Side-chain swaps in a nanobody against a Rad60/SUMO-like protein

The target is a Rad60/SUMO-like domain-containing protein from Malvaceae.

Target sequence: MTKIKGLSRVKEEDPIVVKVQGQTQANTLNYWMGRNTPLRFLMLDYCERTGAVFEYTRFHVDGLRISSTKTPHDLEMEDGDIIDANSNQSGG

Starting nanobody, numbered sequentially along the chain: QVQLQESGGGLVQAGGSLRLSCAASGNTSSIARTGWYRQAPGKERELVASITSGGSTSYADSVKGRFTISRDNAKNTVYLQMNSLKPEDTAVYYCAAGEPPPGLTPSYGLYQIYYWGQGTQVTVSS

All structures and binding effects described here are computed predictions, not measurements.

1. Does Y111K bring about stronger predicted binding than that of the starting design, the first incumbent? No, predicted binding weakens sharply. Tyr111, in the binder's CDR3 loop, lies against target Trp32, and their backbones share a hydrogen bond. With lysine, no reliable binding pose emerges. Lysine could form the same backbone bond, so the likely problem is the exchange of an aromatic ring for a flexible, charged chain.

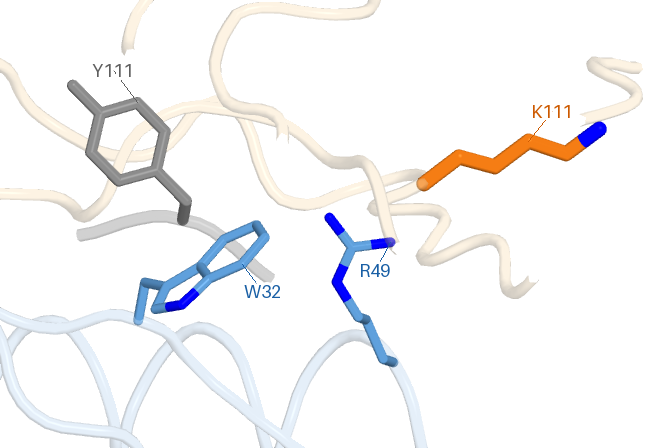
Y111K laid onto the earlier design's pose, with the old side chain in gray, the new one in orange, and target Trp32 and Arg49 in blue. In every panel, a dashed line is a polar contact in that particular model; only those that persist from model to model count as bonds in the text.

2. In what direction, if any, would P102R move predicted binding? Upward, and this variant becomes the incumbent. Pro102 in CDR3 only grazes Asp45 and Arg49 on the target's helix. Arginine reaches target Glu48 and Arg49 and makes a backbone hydrogen bond to Asp45. Nearby, binder Glu99 gains a salt bridge and Pro100 a backbone hydrogen bond, both with target Arg49. These gains apparently outweigh both the closeness of two positive charges and the lost packing on target Val17 and Pro15.

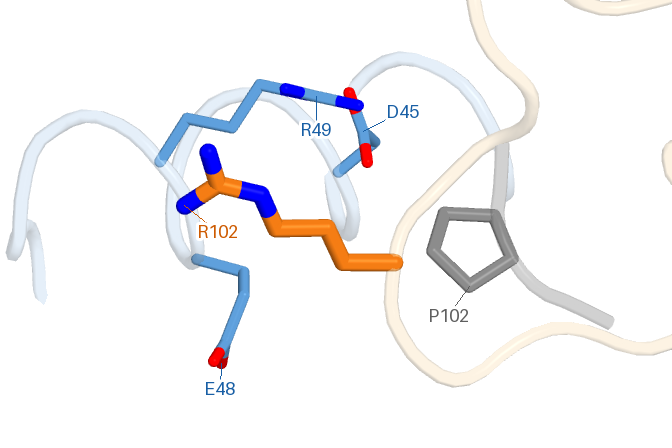
P102R with target Asp45, Glu48 and Arg49.

3. What is the expected affinity change for the A97D variant? A decrease, so alanine stays. Ala97, at the start of the binder's CDR3, makes only glancing contact with target Trp32, as does the aspartate. The contacts do not explain the loss, though a charge may be costly to accommodate near the tryptophan ring.

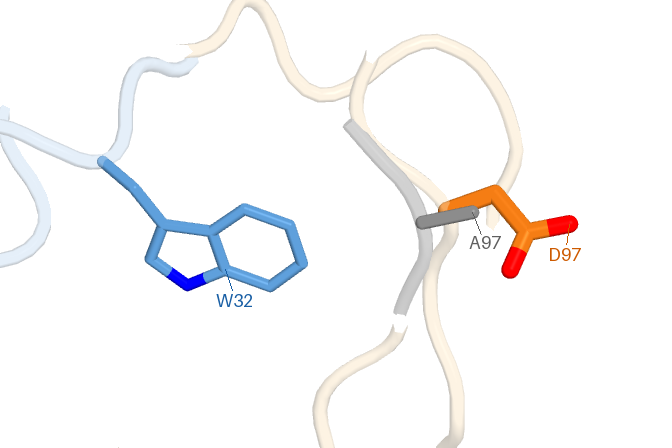
A97D with target Trp32.

4. What happens to binding of the target when the binder carries S58D? Predicted binding stays about level, and the swap is not kept. Ser58 in CDR2 brushes target Asp14 and Pro15, while aspartate brushes only Pro15. Such a lightly engaged serine probably has little to lose, and the acid finds no new partner.

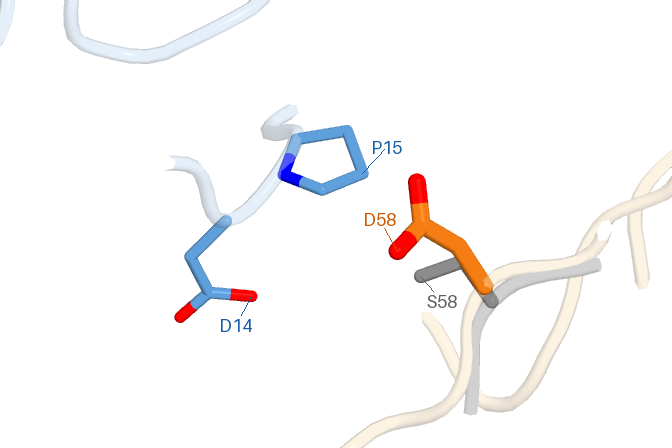
S58D beside target Asp14 and Pro15.

5. What outcome would you predict for R33K/G109R on complex formation? It is predicted to be essentially unaffected, and neither swap is carried forward. In the binder's CDR1, Lys33 rests on target Trp32 as arginine did. In CDR3, Arg109 preserves glycine's backbone bond with target Gly34, packs against that residue, and adds hydrogen bonds to target Thr37 and the Glu12 backbone. The added contacts yield no net gain, although the two swaps could be offsetting each other.

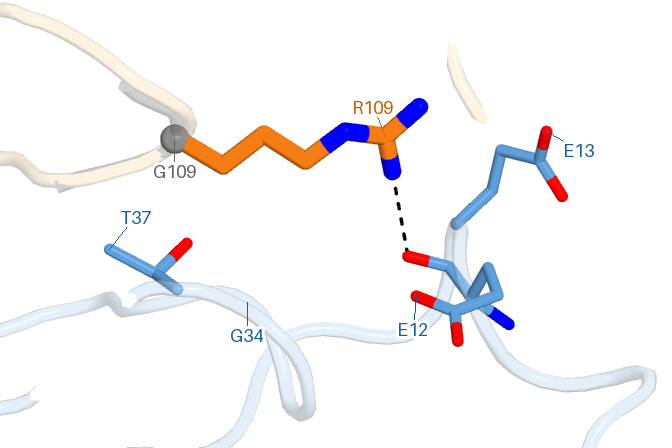
G109R with target Glu12, Glu13, Gly34 and Thr37.

6. Does Y108L bring about stronger predicted binding than that of the incumbent? No; it roughly matches the incumbent, which keeps its tyrosine. Either residue at this CDR3 position contacts target Phe41 and makes a backbone hydrogen bond to target Thr37, though binder Leu104 loses touch with Phe41 in the variant. A nonpolar side chain seems able to stand in for the aromatic ring here.

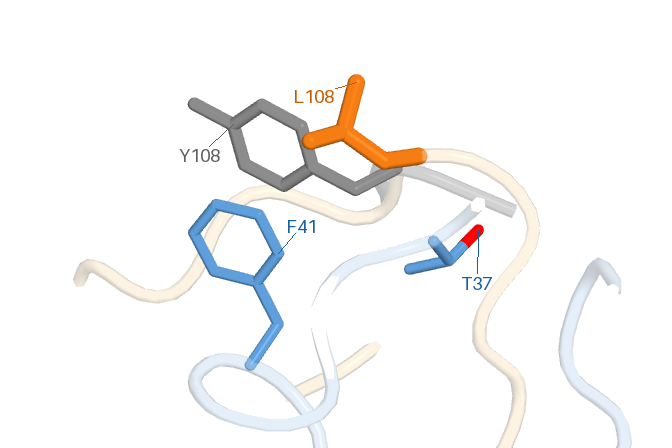
Y108L with target Thr37 and Phe41.

7. In what direction, if any, would G35D move modelled binding? Downward, so glycine remains. Position 35 in the binder's CDR1 scarcely meets target Trp32 before or after the swap. The losses appear elsewhere: binder Leu104 leaves target Phe41, and binder Gln112 loses its hydrogen bond to target Arg49. Adding a charged side chain where there was none may disturb how CDR3 is seated.

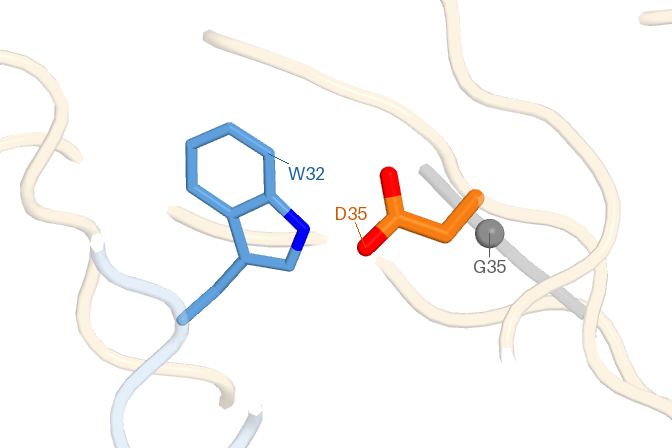
G35D near target Trp32.

8. What is the expected affinity change for the Q112E variant? A large decrease, and the incumbent stands. Gln112 in CDR3 sits against target Tyr31 and Arg49 and hydrogen-bonds to the arginine. Glutamate might look like a natural partner for that positive charge, yet the variant cannot be placed on the target with confidence. The two side chains are similar in shape, which suggests that the site needs the amide's neutrality or its ability to donate a hydrogen bond.

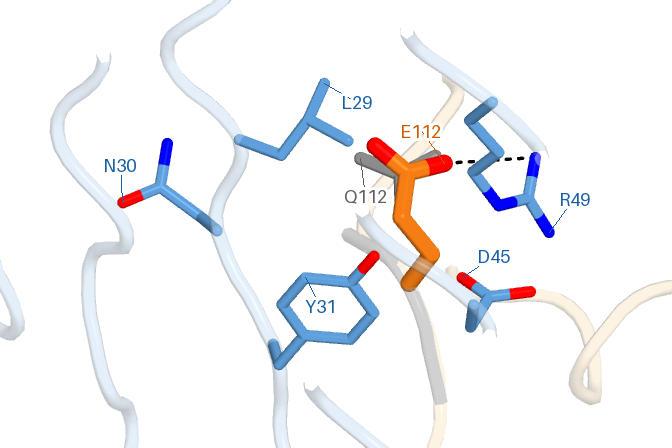
Q112E with target residues including Tyr31, Asp45 and Arg49.

9. What happens to binding when the binder carries P101I? Predicted binding deteriorates greatly, and the swap is dropped. Pro101 in CDR3 rests against target Asp45. Isoleucine keeps that contact and reaches target Tyr31, but the pose shifts. Binder Tyr114 picks up target Arg49, while binder Glu99 loses its packing there and Pro100 and Arg102 lose their backbone bonds to the target's helix. Proline's compact, rigid ring may be what keeps this stretch aligned.

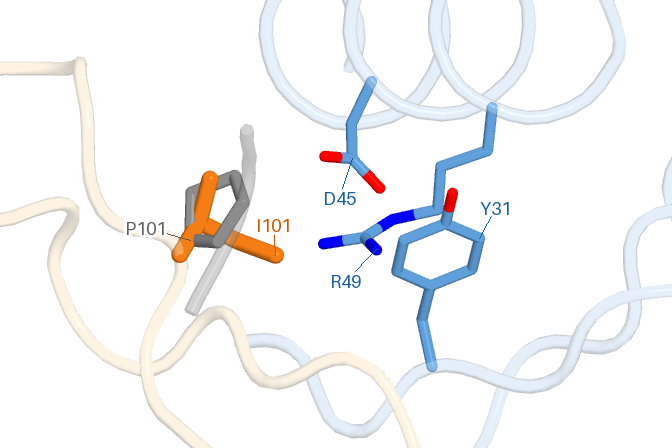
P101I with target Tyr31, Asp45 and Arg49.

10. How would Y111P/Y115F affect complex formation? It is predicted to be strongly disfavored, so both CDR3 tyrosines stay. In the incumbent, Tyr111 engages target Trp32 and Tyr115 lies against target Asn30; the variant has no dependable pose. Proline lacks both the aromatic ring and the backbone NH available for pairing with a strand. That makes it the likelier culprit, in keeping with round 1, but the effect of Y115F is not isolated.

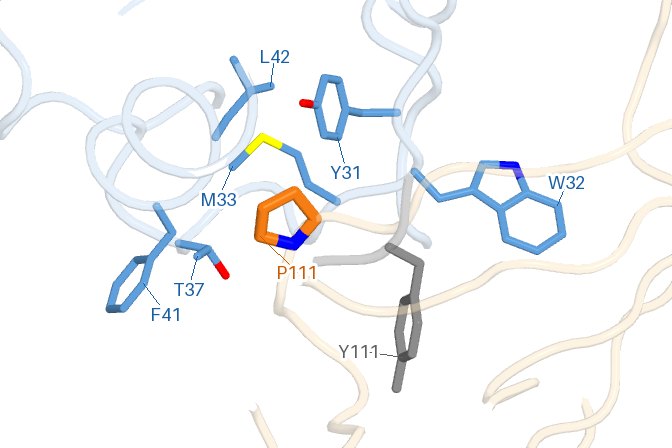
Y111P with target residues including Tyr31, Trp32 and Met33.

11. Does G98D/E99G bring about stronger predicted binding than that of the incumbent? No, it weakens severely, and neither swap is kept. In CDR3, Gly98 lightly touches target Trp32, and Glu99 forms a salt bridge with target Arg49. Moving the acid one position earlier leaves no convincing complex. The missing glutamate, a charge near the tryptophan or altered loop flexibility could each be responsible.

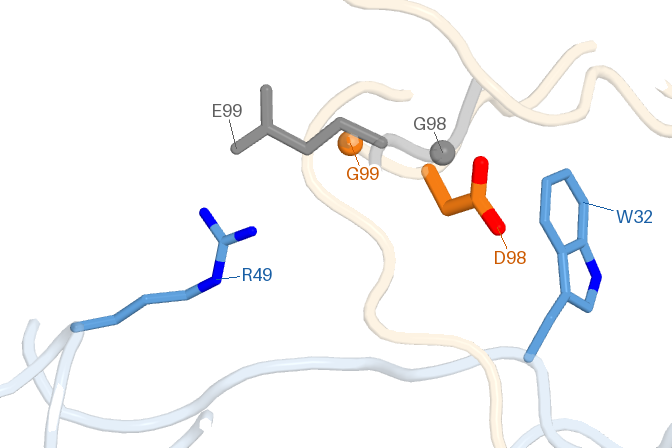
G98D/E99G laid onto the earlier design's pose, with target Trp32 and Arg49.

12. In what direction, if any, would L104G move predicted binding? In neither direction; it stays about where it is, and leucine is retained. Leu104 in CDR3 leans on target Phe41, whereas glycine makes no consistent contact. The binder's neighboring Thr105 now meets Phe41, which may compensate for the missing side chain.

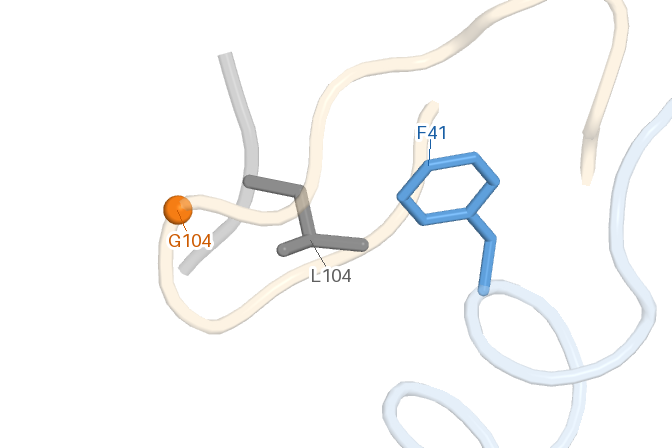
L104G with target Phe41.

13. What is the expected affinity change for the P101H variant? A steep decrease, leaving the incumbent in place. Where the binder's proline fits against target Asp45, histidine brings a larger, polar ring, and no trustworthy pose results. As with isoleucine, extra bulk or the loss of proline's backbone constraint is a plausible cause.

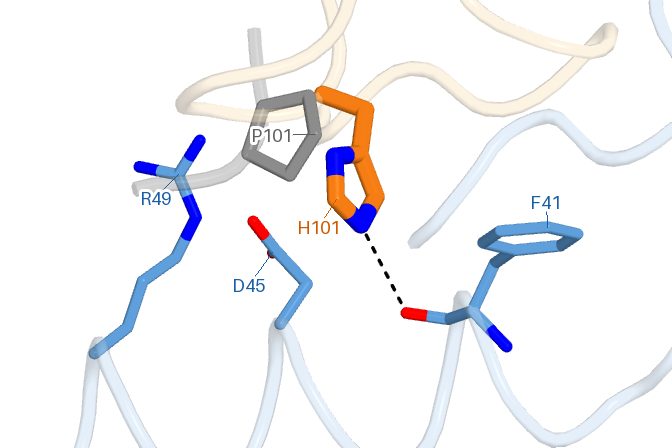
P101H with target Phe41, Asp45 and Arg49.

14. What happens to binding when the binder carries P101E? Modelled binding deteriorates badly, and proline stays. The variant has no well-defined bound arrangement. Glutamate could be repelled by target Asp45, but nonpolar, polar and acidic replacements have all fared poorly here, so the simpler inference is that CDR3 depends on the proline itself.

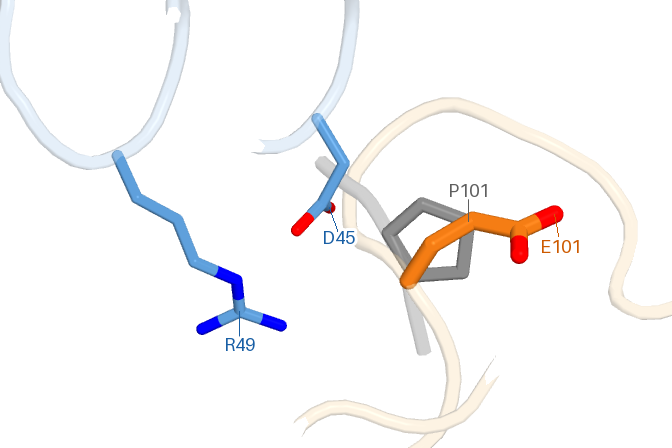
P101E with target Asp45 and Arg49.

15. What outcome would you predict for L110E on complex formation? It is predicted to be heavily disfavored, and the swap is discarded. Leu110 in CDR3 nestles among target Tyr31, Met33, Phe41 and Leu42, a hydrophobic pocket between strand and helix. The glutamate variant finds no reliable pose, probably because burying a carboxylate there would strip it of water without offering a countercharge.

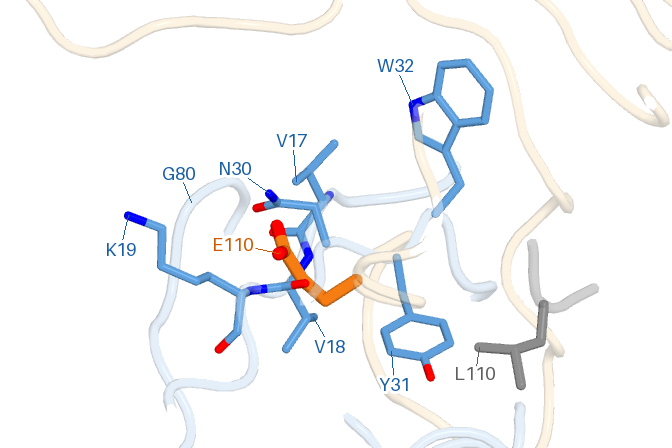
L110E laid onto the earlier design's pose, with target residues including Val17, Asn30, Tyr31 and Trp32.

16. Does R33L/S58N bring about stronger predicted binding than that of the incumbent? Yes, stronger binding is predicted, and both swaps join P102R in the new incumbent. Leu33 in CDR1 takes over arginine's contact with target Trp32, and Asn58 in CDR2 settles against target Pro15, which serine only skimmed. Binder Ile113 loses its contact with target Tyr31. A nonpolar partner for the tryptophan and a closer fit at the proline may both help, but neither swap can be credited alone.

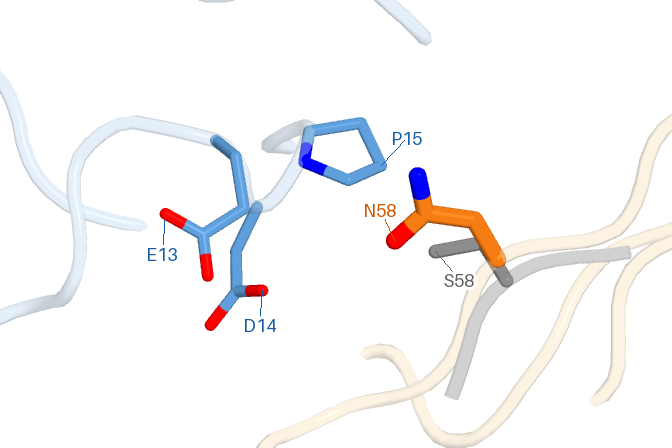
S58N with target Glu13, Asp14 and Pro15.

17. In what direction, if any, would P100L move predicted binding? Upward, and the swap is carried forward. Leu100 in CDR3 gives up proline's backbone bond to target Arg49 and hardly contacts that residue, so the benefit is probably indirect. Binder Arg102 loses its backbone bond to target Asp45, but leaves the like-charged Arg49 and forms a salt bridge with target Glu48. Binder Gly109 also gains a backbone bond to target Thr37. Removing this proline may let the loop pair its charges more favorably.

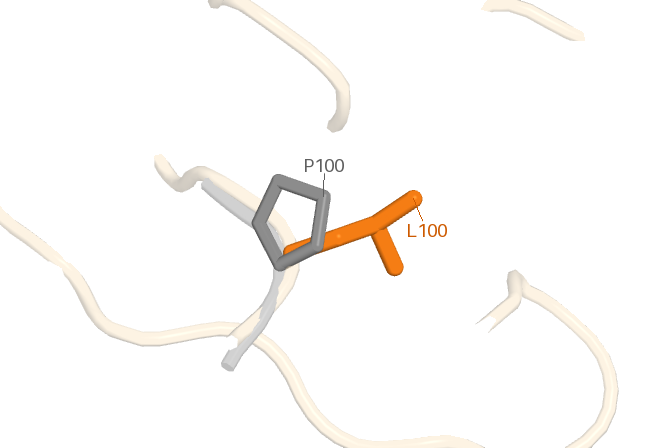
P100L, with no target residue close enough to be drawn.

18. What is the expected affinity change for the Y108G/L110W variant? A large decrease, so the incumbent is unchanged. In CDR3, glycine removes the side chain that covers target Phe41, while tryptophan replaces the leucine in the target's hydrophobic pocket. No credible pose remains. The pocket may be too small for tryptophan, or glycine may loosen the loop, and this round cannot separate the two.

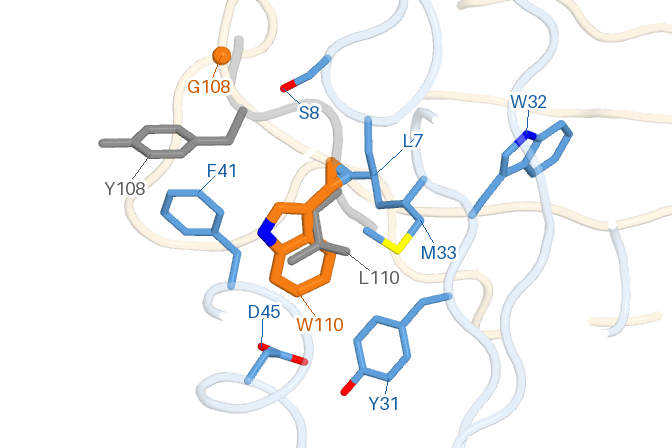
Y108G/L110W with target residues including Tyr31, Met33 and Phe41.

The best design overall comes from round 17 and carries R33L/S58N/P100L/P102R. It is predicted to bind far better than the starting nanobody, and its interface is modelled with confidence.

Final sequence: QVQLQESGGGLVQAGGSLRLSCAASGNTSSIALTGWYRQAPGKERELVASITSGGSTNYADSVKGRFTISRDNAKNTVYLQMNSLKPEDTAVYYCAAGELPRGLTPSYGLYQIYYWGQGTQVTVSS

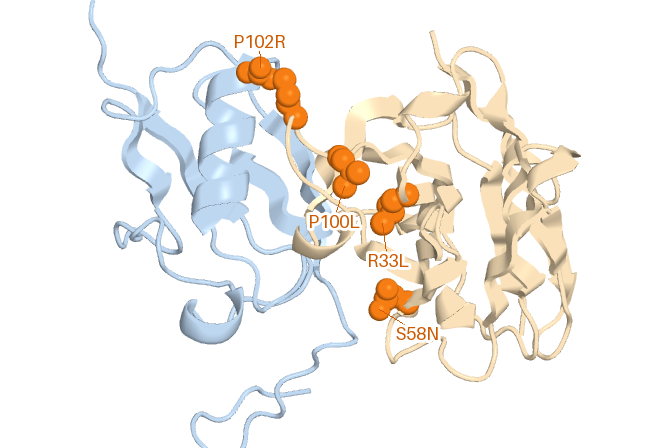
The whole final complex, with the target in pale blue, the binder in pale orange and the side chains changed by R33L/S58N/P100L/P102R as orange spheres.

The predictions favor a binder whose CDR3 runs along the target from Asn30 to Gly34, pairing backbone to backbone through binder Gly109, Tyr111 and Ile113. Within that stretch of the binder, they favor leucine at 110 for the hydrophobic pocket, an aromatic ring at 111 against target Trp32, and a neutral amide at 112 beside target Tyr31 and Arg49.

At the target's helix, the favored binder keeps proline at 101 and offers complementary charges: Glu99 for target Arg49 and Arg102 for target Glu48. Leucine does better than proline at binder position 100, apparently through its effect on its neighbors. Outside CDR3, binder Leu33 and Asn58 are favored as a pair, facing target Trp32 and Pro15. The binder's contacts with target Phe41 from positions 104 and 108 are more forgiving, accepting glycine and leucine respectively as single swaps.

The predictions argue against aspartate at binder positions 35 and 97 near target Trp32, glutamate at 110 or 112, lysine at 111, and every tested replacement of Pro101. They also disfavor the pairs Y111P/Y115F, G98D/E99G and Y108G/L110W. Overall, they favor keeping the core of the interface uncharged and placing charges where the target's helix offers an opposite partner.